# Antibody Fv variants against an IclR family regulator domain

The target was an IclR family transcriptional regulator domain-containing protein from *Leucobacter aridicollis*.

Target sequence: MVTPIWSTGGGRALLWHRERTEILDLLAASSFIGVGGPNASRSPADVVDRLEQDRGTGYIEAVEEFEYGVVEIAAPVLVEGDAVAAVSAACHSTDTQARARLRTEVPRLAMHLGSIAGRPVVPAD

Starting Fv, numbered sequentially along each chain: VH: QVQLQQSGPELVRPGVSVKISCKGSGYRFTFYLIHWVKQSHAESLEWIGVINPYNGKTNYNQKFKDKATMTVDISSSTAYLELARLTSEDSAIYYCARSLVNPPVFEYWGQGTLVTVSS VL: DIVMTQTPKFLLVSAGDKVTITCKASQSIDQELTWYQQKPGQSPKLLIYYAEDRFTGVPDRFTGSGYGTDFTFTISTVQAEDLAVYFCQQFYSDPLTFGGGTKVEIK

A model of the two together, with the target as the first chain:
Amino acid sequence: MVTPIWSTGGGRALLWHRERTEILDLLAASSFIGVGGPNASRSPADVVDRLEQDRGTGYIEAVEEFEYGVVEIAAPVLVEGDAVAAVSAACHSTDTQARARLRTEVPRLAMHLGSIAGRPVVPAD
Amino acid sequence: QVQLQQSGPELVRPGVSVKISCKGSGYRFTFYLIHWVKQSHAESLEWIGVINPYNGKTNYNQKFKDKATMTVDISSSTAYLELARLTSEDSAIYYCARSLVNPPVFEYWGQGTLVTVSS
Amino acid sequence: DIVMTQTPKFLLVSAGDKVTITCKASQSIDQELTWYQQKPGQSPKLLIYYAEDRFTGVPDRFTGSGYGTDFTFTISTVQAEDLAVYFCQQFYSDPLTFGGGTKVEIK
Repeated sequence: MVTPIWSTGGGRALLWHRERTEILDLLAASSFIGVGGPNASRSPADVVDRLEQDRGTGYIEAVEEFEYGVVEIAAPVLVEGDAVAAVSAACHSTDTQARARLRTEVPRLAMHLGSIAGRPVVPAD
Repeated sequence: QVQLQQSGPELVRPGVSVKISCKGSGYRFTFYLIHWVKQSHAESLEWIGVINPYNGKTNYNQKFKDKATMTVDISSSTAYLELARLTSEDSAIYYCARSLVNPPVFEYWGQGTLVTVSS
Repeated sequence: DIVMTQTPKFLLVSAGDKVTITCKASQSIDQELTWYQQKPGQSPKLLIYYAEDRFTGVPDRFTGSGYGTDFTFTISTVQAEDLAVYFCQQFYSDPLTFGGGTKVEIK
């Protein structure tokens, strides 16, 4: 099973650093028909519009975008502004306690991993 | 390497305005917030506010809303703090600092800009 | 505004001593608290965020703990280079607010 990058919160987080036109070009040949859950993105512009809102809050909360009843909280691992990885976690859409916890813990871990990934390598000798 | 380079010290008369700059380098300027902080003396740090360079949106500490104006110039990767109608109480060191949008933790700080308002 | 009360204001210690600084918030801030170090003539530098997470390059002798209103920052074995003013700062709600600082001097 091949999961399109745009259909998950983690995949959208990997696009974090890309310009609007770049994302539109990357997704130009993608089919959005029959992919994802009831709230899935339906066009390249929809993906970019959502990502632009996500940048304003600093994380992604994808409510039923991949699968009915599932919420994904995701954040990019940034090194100097480039998304080099993503952190994501999922819970049931009705689990308000888990959603609130993940909104804090996912960005926290993403920041930690970004600081490690950007660390200069010190020679052993 | 991340660097925030601030403009030099200012010696100004009461009643005028001053504009301080903060140039970011070594990172993608629009993906991080810029905060401004006032240090009146060694034990007094006050948050002035924050600007998001991506969209120019600001959030001010209400205490500074009528004193401070934050702007950015994306093309030069520079944030600005303008202080209006200066009095001796505005004499301080002013810092810029960078954070992620979430969490807003001040990872890197500029070297500070001393503003002295002579009476 | 959330008031951050930091104690003590001043510590004079010997190299190798344990330093303990406390920060009390006027309301619960969960763990949304940072600790900064400001050496003489320098800008503040991030040491700890989320009350207990060390930033990149921060030595193990610097630790933090706490949840809610009561937070502790510790230097396990203070070194001469740790002479600085230390600040806590909450990021739970706007306006972001700092503690009054703790000056640590090494005799």

All structures and binding outcomes reported here were computed, not measured.

## Light-chain CDR-L2 and CDR-L1

Light-chain D53W, in CDR-L2, greatly reduced predicted binding. Asp53 had formed a salt bridge with Arg108 on a target helix, whereas the variant could not be placed reliably on the target. The bulky indole may have been hard to accommodate where a short, charged side chain had been.

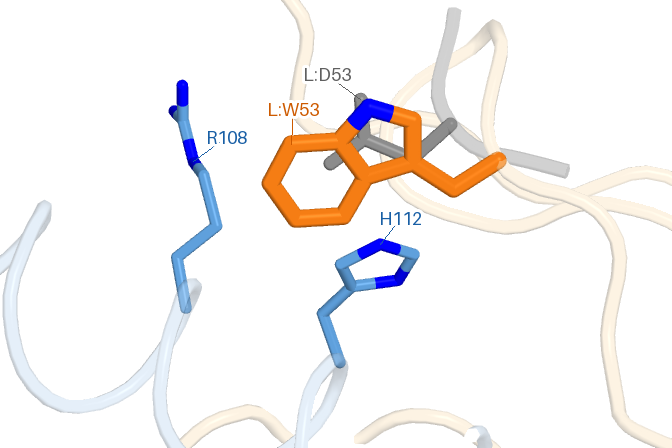
Light-chain D53W near target Arg108 and His112, with the old side chain gray, the new one orange and target residues blue. Throughout, dashed lines are the polar contacts of just the one model drawn; the text goes by what most predictions agree on, which may be fewer bonds.

Light-chain D53F was also strongly disfavored by the calculation. With phenylalanine replacing the salt-bridging aspartate, no dependable binding mode emerged, suggesting that even a single aromatic ring suited this site poorly.

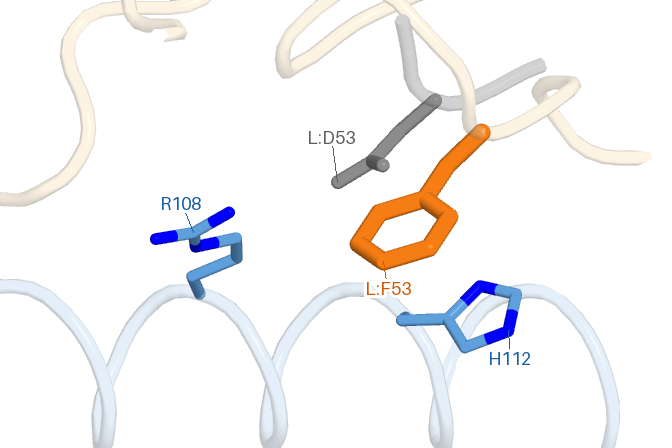
Light-chain D53F near target Arg108 and His112.

Predicted affinity rose with light-chain E32R, in CDR-L1. Glu32 had made no consistent contact, while the longer arginine hydrogen-bonded to target Thr104. Hydrogen bonds also appeared from heavy-chain Tyr54 to target Glu52 and from light-chain Tyr49 to the target Met111 backbone, although heavy-chain Asn102 lost contact with target Pro107. This variant became the parent sequence.

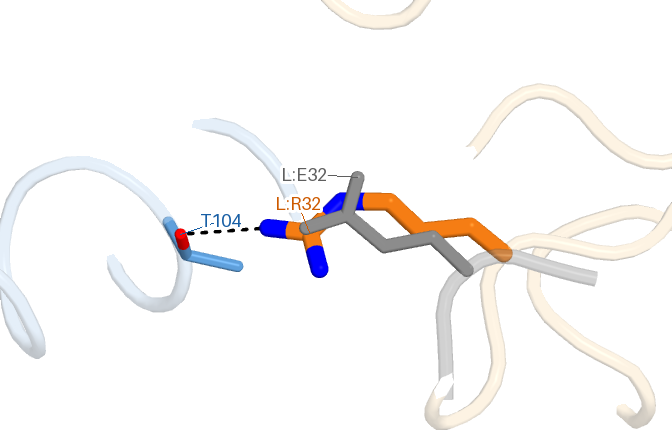
Light-chain E32R beside target Thr104.

## Heavy-chain CDR-H3

Heavy-chain P103F caused a large fall in predicted affinity. Pro103 had rested against target Met111, but the variant's position on the target was uncertain. Proline restricts the backbone, so the change may have loosened the loop as well as crowding the methionine.

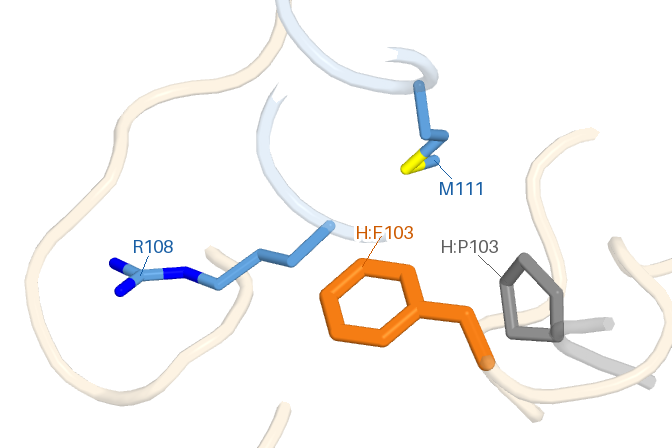
Heavy-chain P103F near target Arg108 and Met111.

With heavy-chain V101I, predicted binding was sharply reduced. Isoleucine, only one carbon larger, lay against target Thr57 and Gly58 just as valine had. Heavy-chain Asn102 regained target Pro107, and heavy-chain Arg28 lost a salt bridge to target Glu19. These shifts did not readily explain so large a loss.

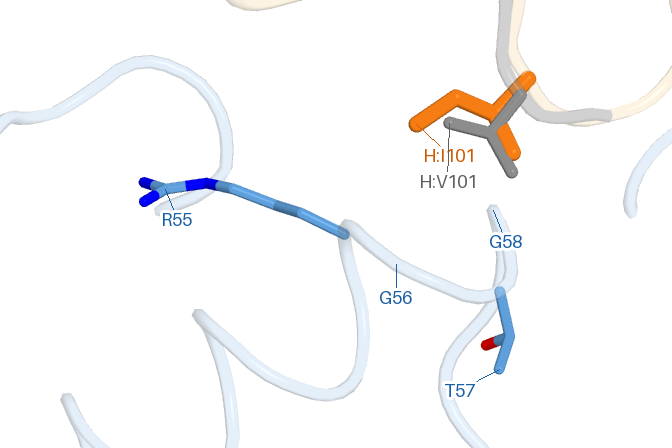
Heavy-chain V101I beside target Arg55, Gly56, Thr57 and Gly58.

## CDR-H1, CDR-H2 and the light-chain loops

The calculation strongly disfavored heavy-chain Y32V combined with light-chain Y50M/D53F. In the parent sequence, heavy-chain Tyr32 in CDR-H1 grazed target Leu78 and Gly81. Light-chain Tyr50 in CDR-L2 lay against target Arg108 and made a backbone hydrogen bond to it, alongside the Asp53 salt bridge. The variant yielded no reliable complex. Because D53F had already been damaging alone, little could be inferred about the other changes.

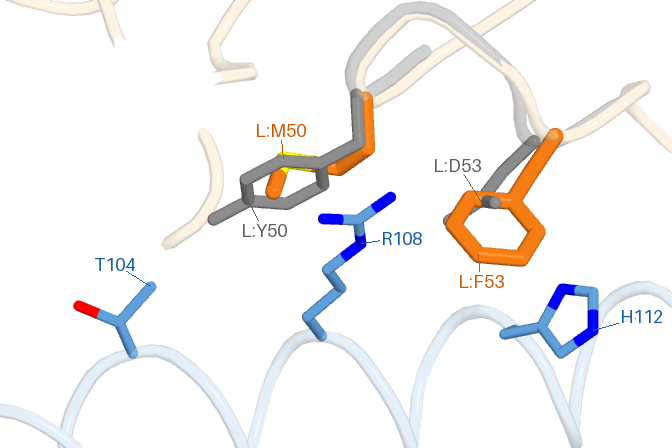
Light-chain Y50M/D53F overlaid on the parent pose, with target Thr104, Arg108 and His112.

Light-chain R32T left predicted binding essentially unchanged. The shorter threonine gave up the hydrogen bond to target Thr104 and found no steady partner. The earlier gain may therefore have owed more to removing glutamate than to forming that bond. Arg32 was retained.

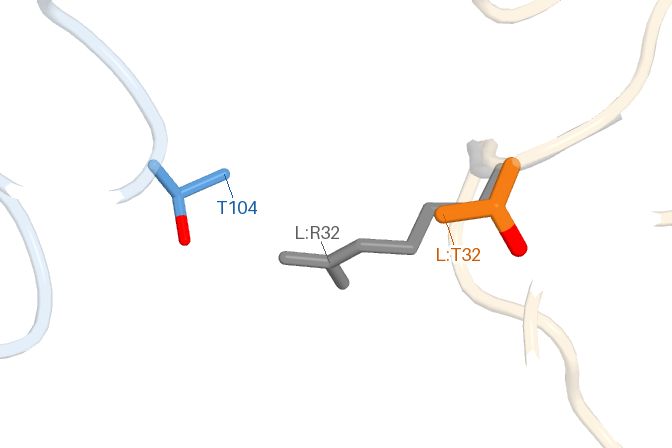
Light-chain R32T beside target Thr104.

Predicted affinity held about level with heavy-chain F31Y, in CDR-H1. Tyrosine kept the phenylalanine's packing against target His17 and Arg55, and added hydrogen bonds to Arg55 and the Arg18 backbone. These may only have repaid the cost of taking a hydroxyl out of water, and the change was not kept.

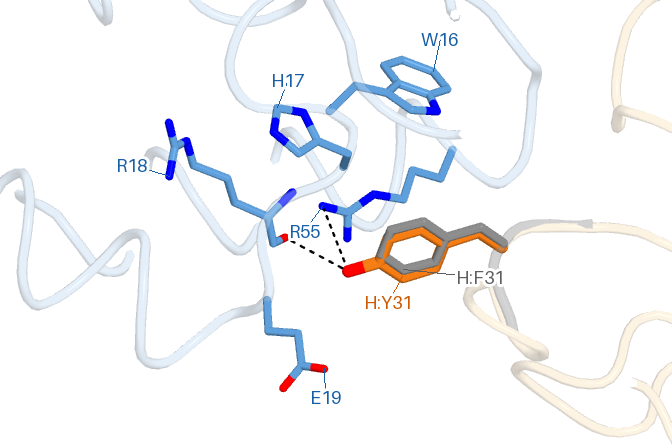
Heavy-chain F31Y among target Trp16, His17, Arg18, Glu19 and Arg55.

For heavy-chain Y32N/Y54K with light-chain Y50R, predicted affinity fell steeply. The changes replaced the tyrosines that had brushed target Leu78 and Gly81, hydrogen-bonded to target Glu52 and lain against target Arg108, respectively. No trustworthy pose resulted. Repulsion between light-chain Arg50 and target Arg108 was plausible, but no change was tested separately.

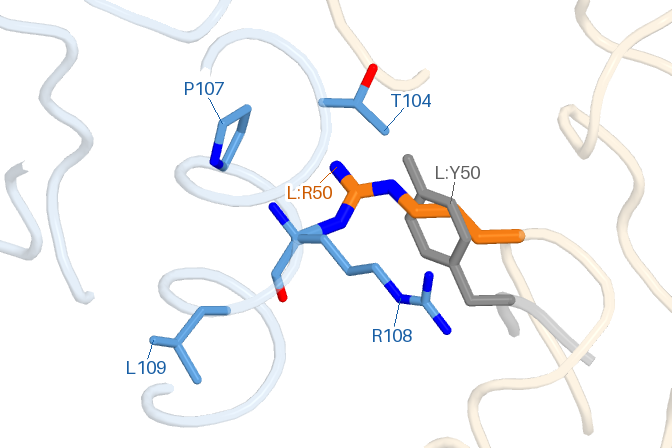
Light-chain Y50R near target Thr104, Pro107, Arg108 and Leu109.

Heavy-chain Y54I with light-chain Y50G/F55R was heavily disfavored by the calculation, and its binding mode was unresolved. Isoleucine could not reproduce the hydrogen bond to target Glu52, and glycine offered no side chain to target Arg108. Light-chain Phe55 had lightly contacted target Met111, Ser115 and Arg119, so its replacement may have brought like charges together. Any of these could have contributed.

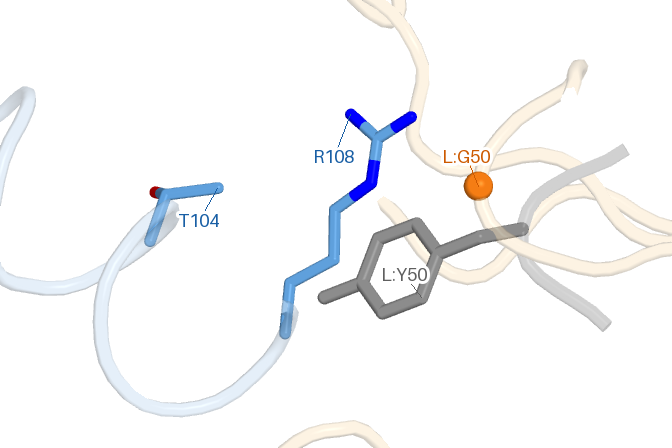
Light-chain Y50G near target Thr104 and Arg108.

Heavy-chain Y32R alone greatly reduced predicted binding and left the complex poorly defined. Although the tyrosine had only grazed target Leu78 and Gly81, its ring may have supported CDR-H1 or covered this nonpolar patch in a way that a flexible, charged side chain could not.

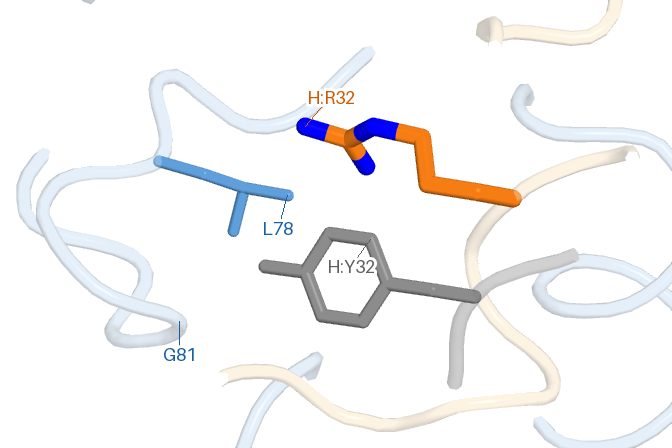
Heavy-chain Y32R beside target Leu78 and Gly81.

Heavy-chain F31I greatly improved predicted binding. Phenylalanine had contacted target His17 and Arg55, whereas isoleucine nestled among Trp16, His17, Leu78 and Gly81. The compact, branched side chain apparently fitted this largely nonpolar site better than either aromatic ring.

Nearby, heavy-chain Tyr27 gained packing against target Glu80. Heavy-chain Arg28 gained a backbone-to-backbone hydrogen bond with Glu80, exchanged its hydrogen bond to target His17 for packing, and lost the salt bridge to target Glu19. Light-chain Tyr49 lost its hydrogen bond to target Met111. This variant became the parent sequence.

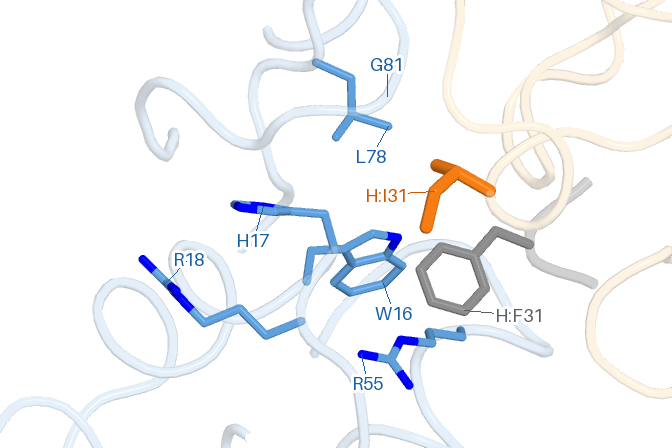
Heavy-chain F31I among target Trp16, His17, Arg18, Arg55, Leu78 and Gly81.

Heavy-chain Y54M with light-chain Y50F/D53L left predicted binding about the same and was not carried forward. Methionine replaced the tyrosine's hydrogen bonds to target Glu52 and Arg55 with packing against Arg55. Light-chain Phe50 preserved contact with target Thr104 and Arg108. Leu53 lay against Arg108, which lost its salt bridges to both light-chain Asp53 and Glu52.

Heavy-chain Pro103 gained contact with target Pro107, and light-chain Tyr49 hydrogen-bonded to target His112, perhaps compensating. The salt bridges were thus dispensable in this background, hinting that bulk or shape had contributed to the losses with D53W and D53F.

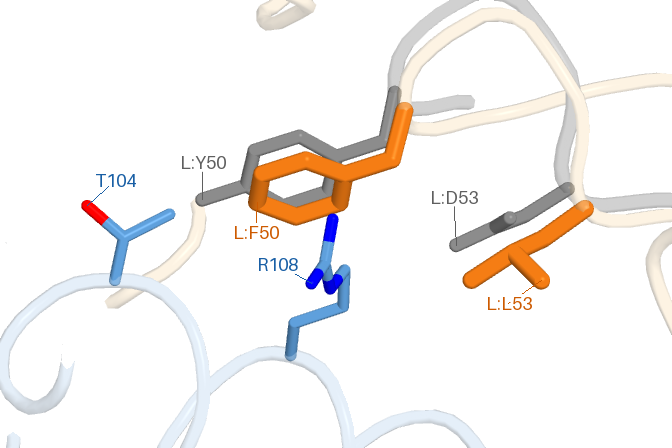
Light-chain Y50F/D53L beside target Thr104 and Arg108.

Predicted affinity rose for heavy-chain Y54R with light-chain F55Y/S93D. In CDR-H2, Arg54 packed against target Arg55 in place of the tyrosine's hydrogen bonds to target Glu52 and Arg55. Light-chain Tyr55 contacted target Ser115 as phenylalanine had, and position 93 in CDR-L3 made no steady contact before or after. The contacts did not explain the gain, and no single change could be credited. All three were kept.

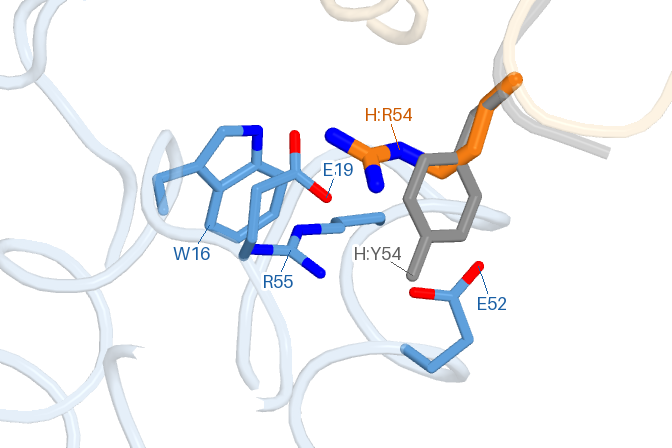
Heavy-chain Y54R near target Trp16, Glu19, Glu52 and Arg55.

## The resulting interface

The best design carried heavy-chain F31I/Y54R and light-chain E32R/F55Y/S93D. Its predicted binding was greatly improved over the starting Fv, and its interface was modelled with confidence.

Best design: VH: QVQLQQSGPELVRPGVSVKISCKGSGYRFTIYLIHWVKQSHAESLEWIGVINPRNGKTNYNQKFKDKATMTVDISSSTAYLELARLTSEDSAIYYCARSLVNPPVFEYWGQGTLVTVSS VL: DIVMTQTPKFLLVSAGDKVTITCKASQSIDQRLTWYQQKPGQSPKLLIYYAEDRYTGVPDRFTGSGYGTDFTFTISTVQAEDLAVYFCQQFYDDPLTFGGGTKVEIK

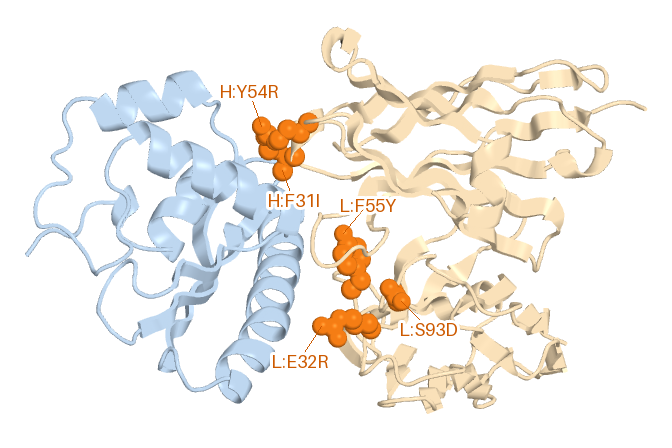
The whole final complex, with the target pale blue, the binder pale orange and side chains that differ from the start as orange spheres.

At the target patch formed by Trp16, His17, Leu78 and Gly81, the predictions favored isoleucine over an aromatic at heavy-chain position 31, with tyrosine retained at 32. Heavy-chain Tyr27 and Arg28 held the adjoining target loop from Glu80 to Asp82. In CDR-H3, they favored keeping the compact Val101 against target Thr57 and Gly58, and Pro103 against target Met111, which heavy-chain Leu100, Val105 and Glu107 and light-chain Tyr49 also contacted.

Around target Thr104 and Arg108, the predictions were compatible with an aromatic at light-chain position 50, aspartate or, in one combination, leucine at 53, and arginine or threonine at 32. Heavy-chain position 54 did not need its hydrogen bonds. The calculations favored avoiding aromatics at light-chain 53, glutamate at light-chain 32, arginine at heavy-chain 32, and the larger side chains tried at heavy-chain 101 and 103.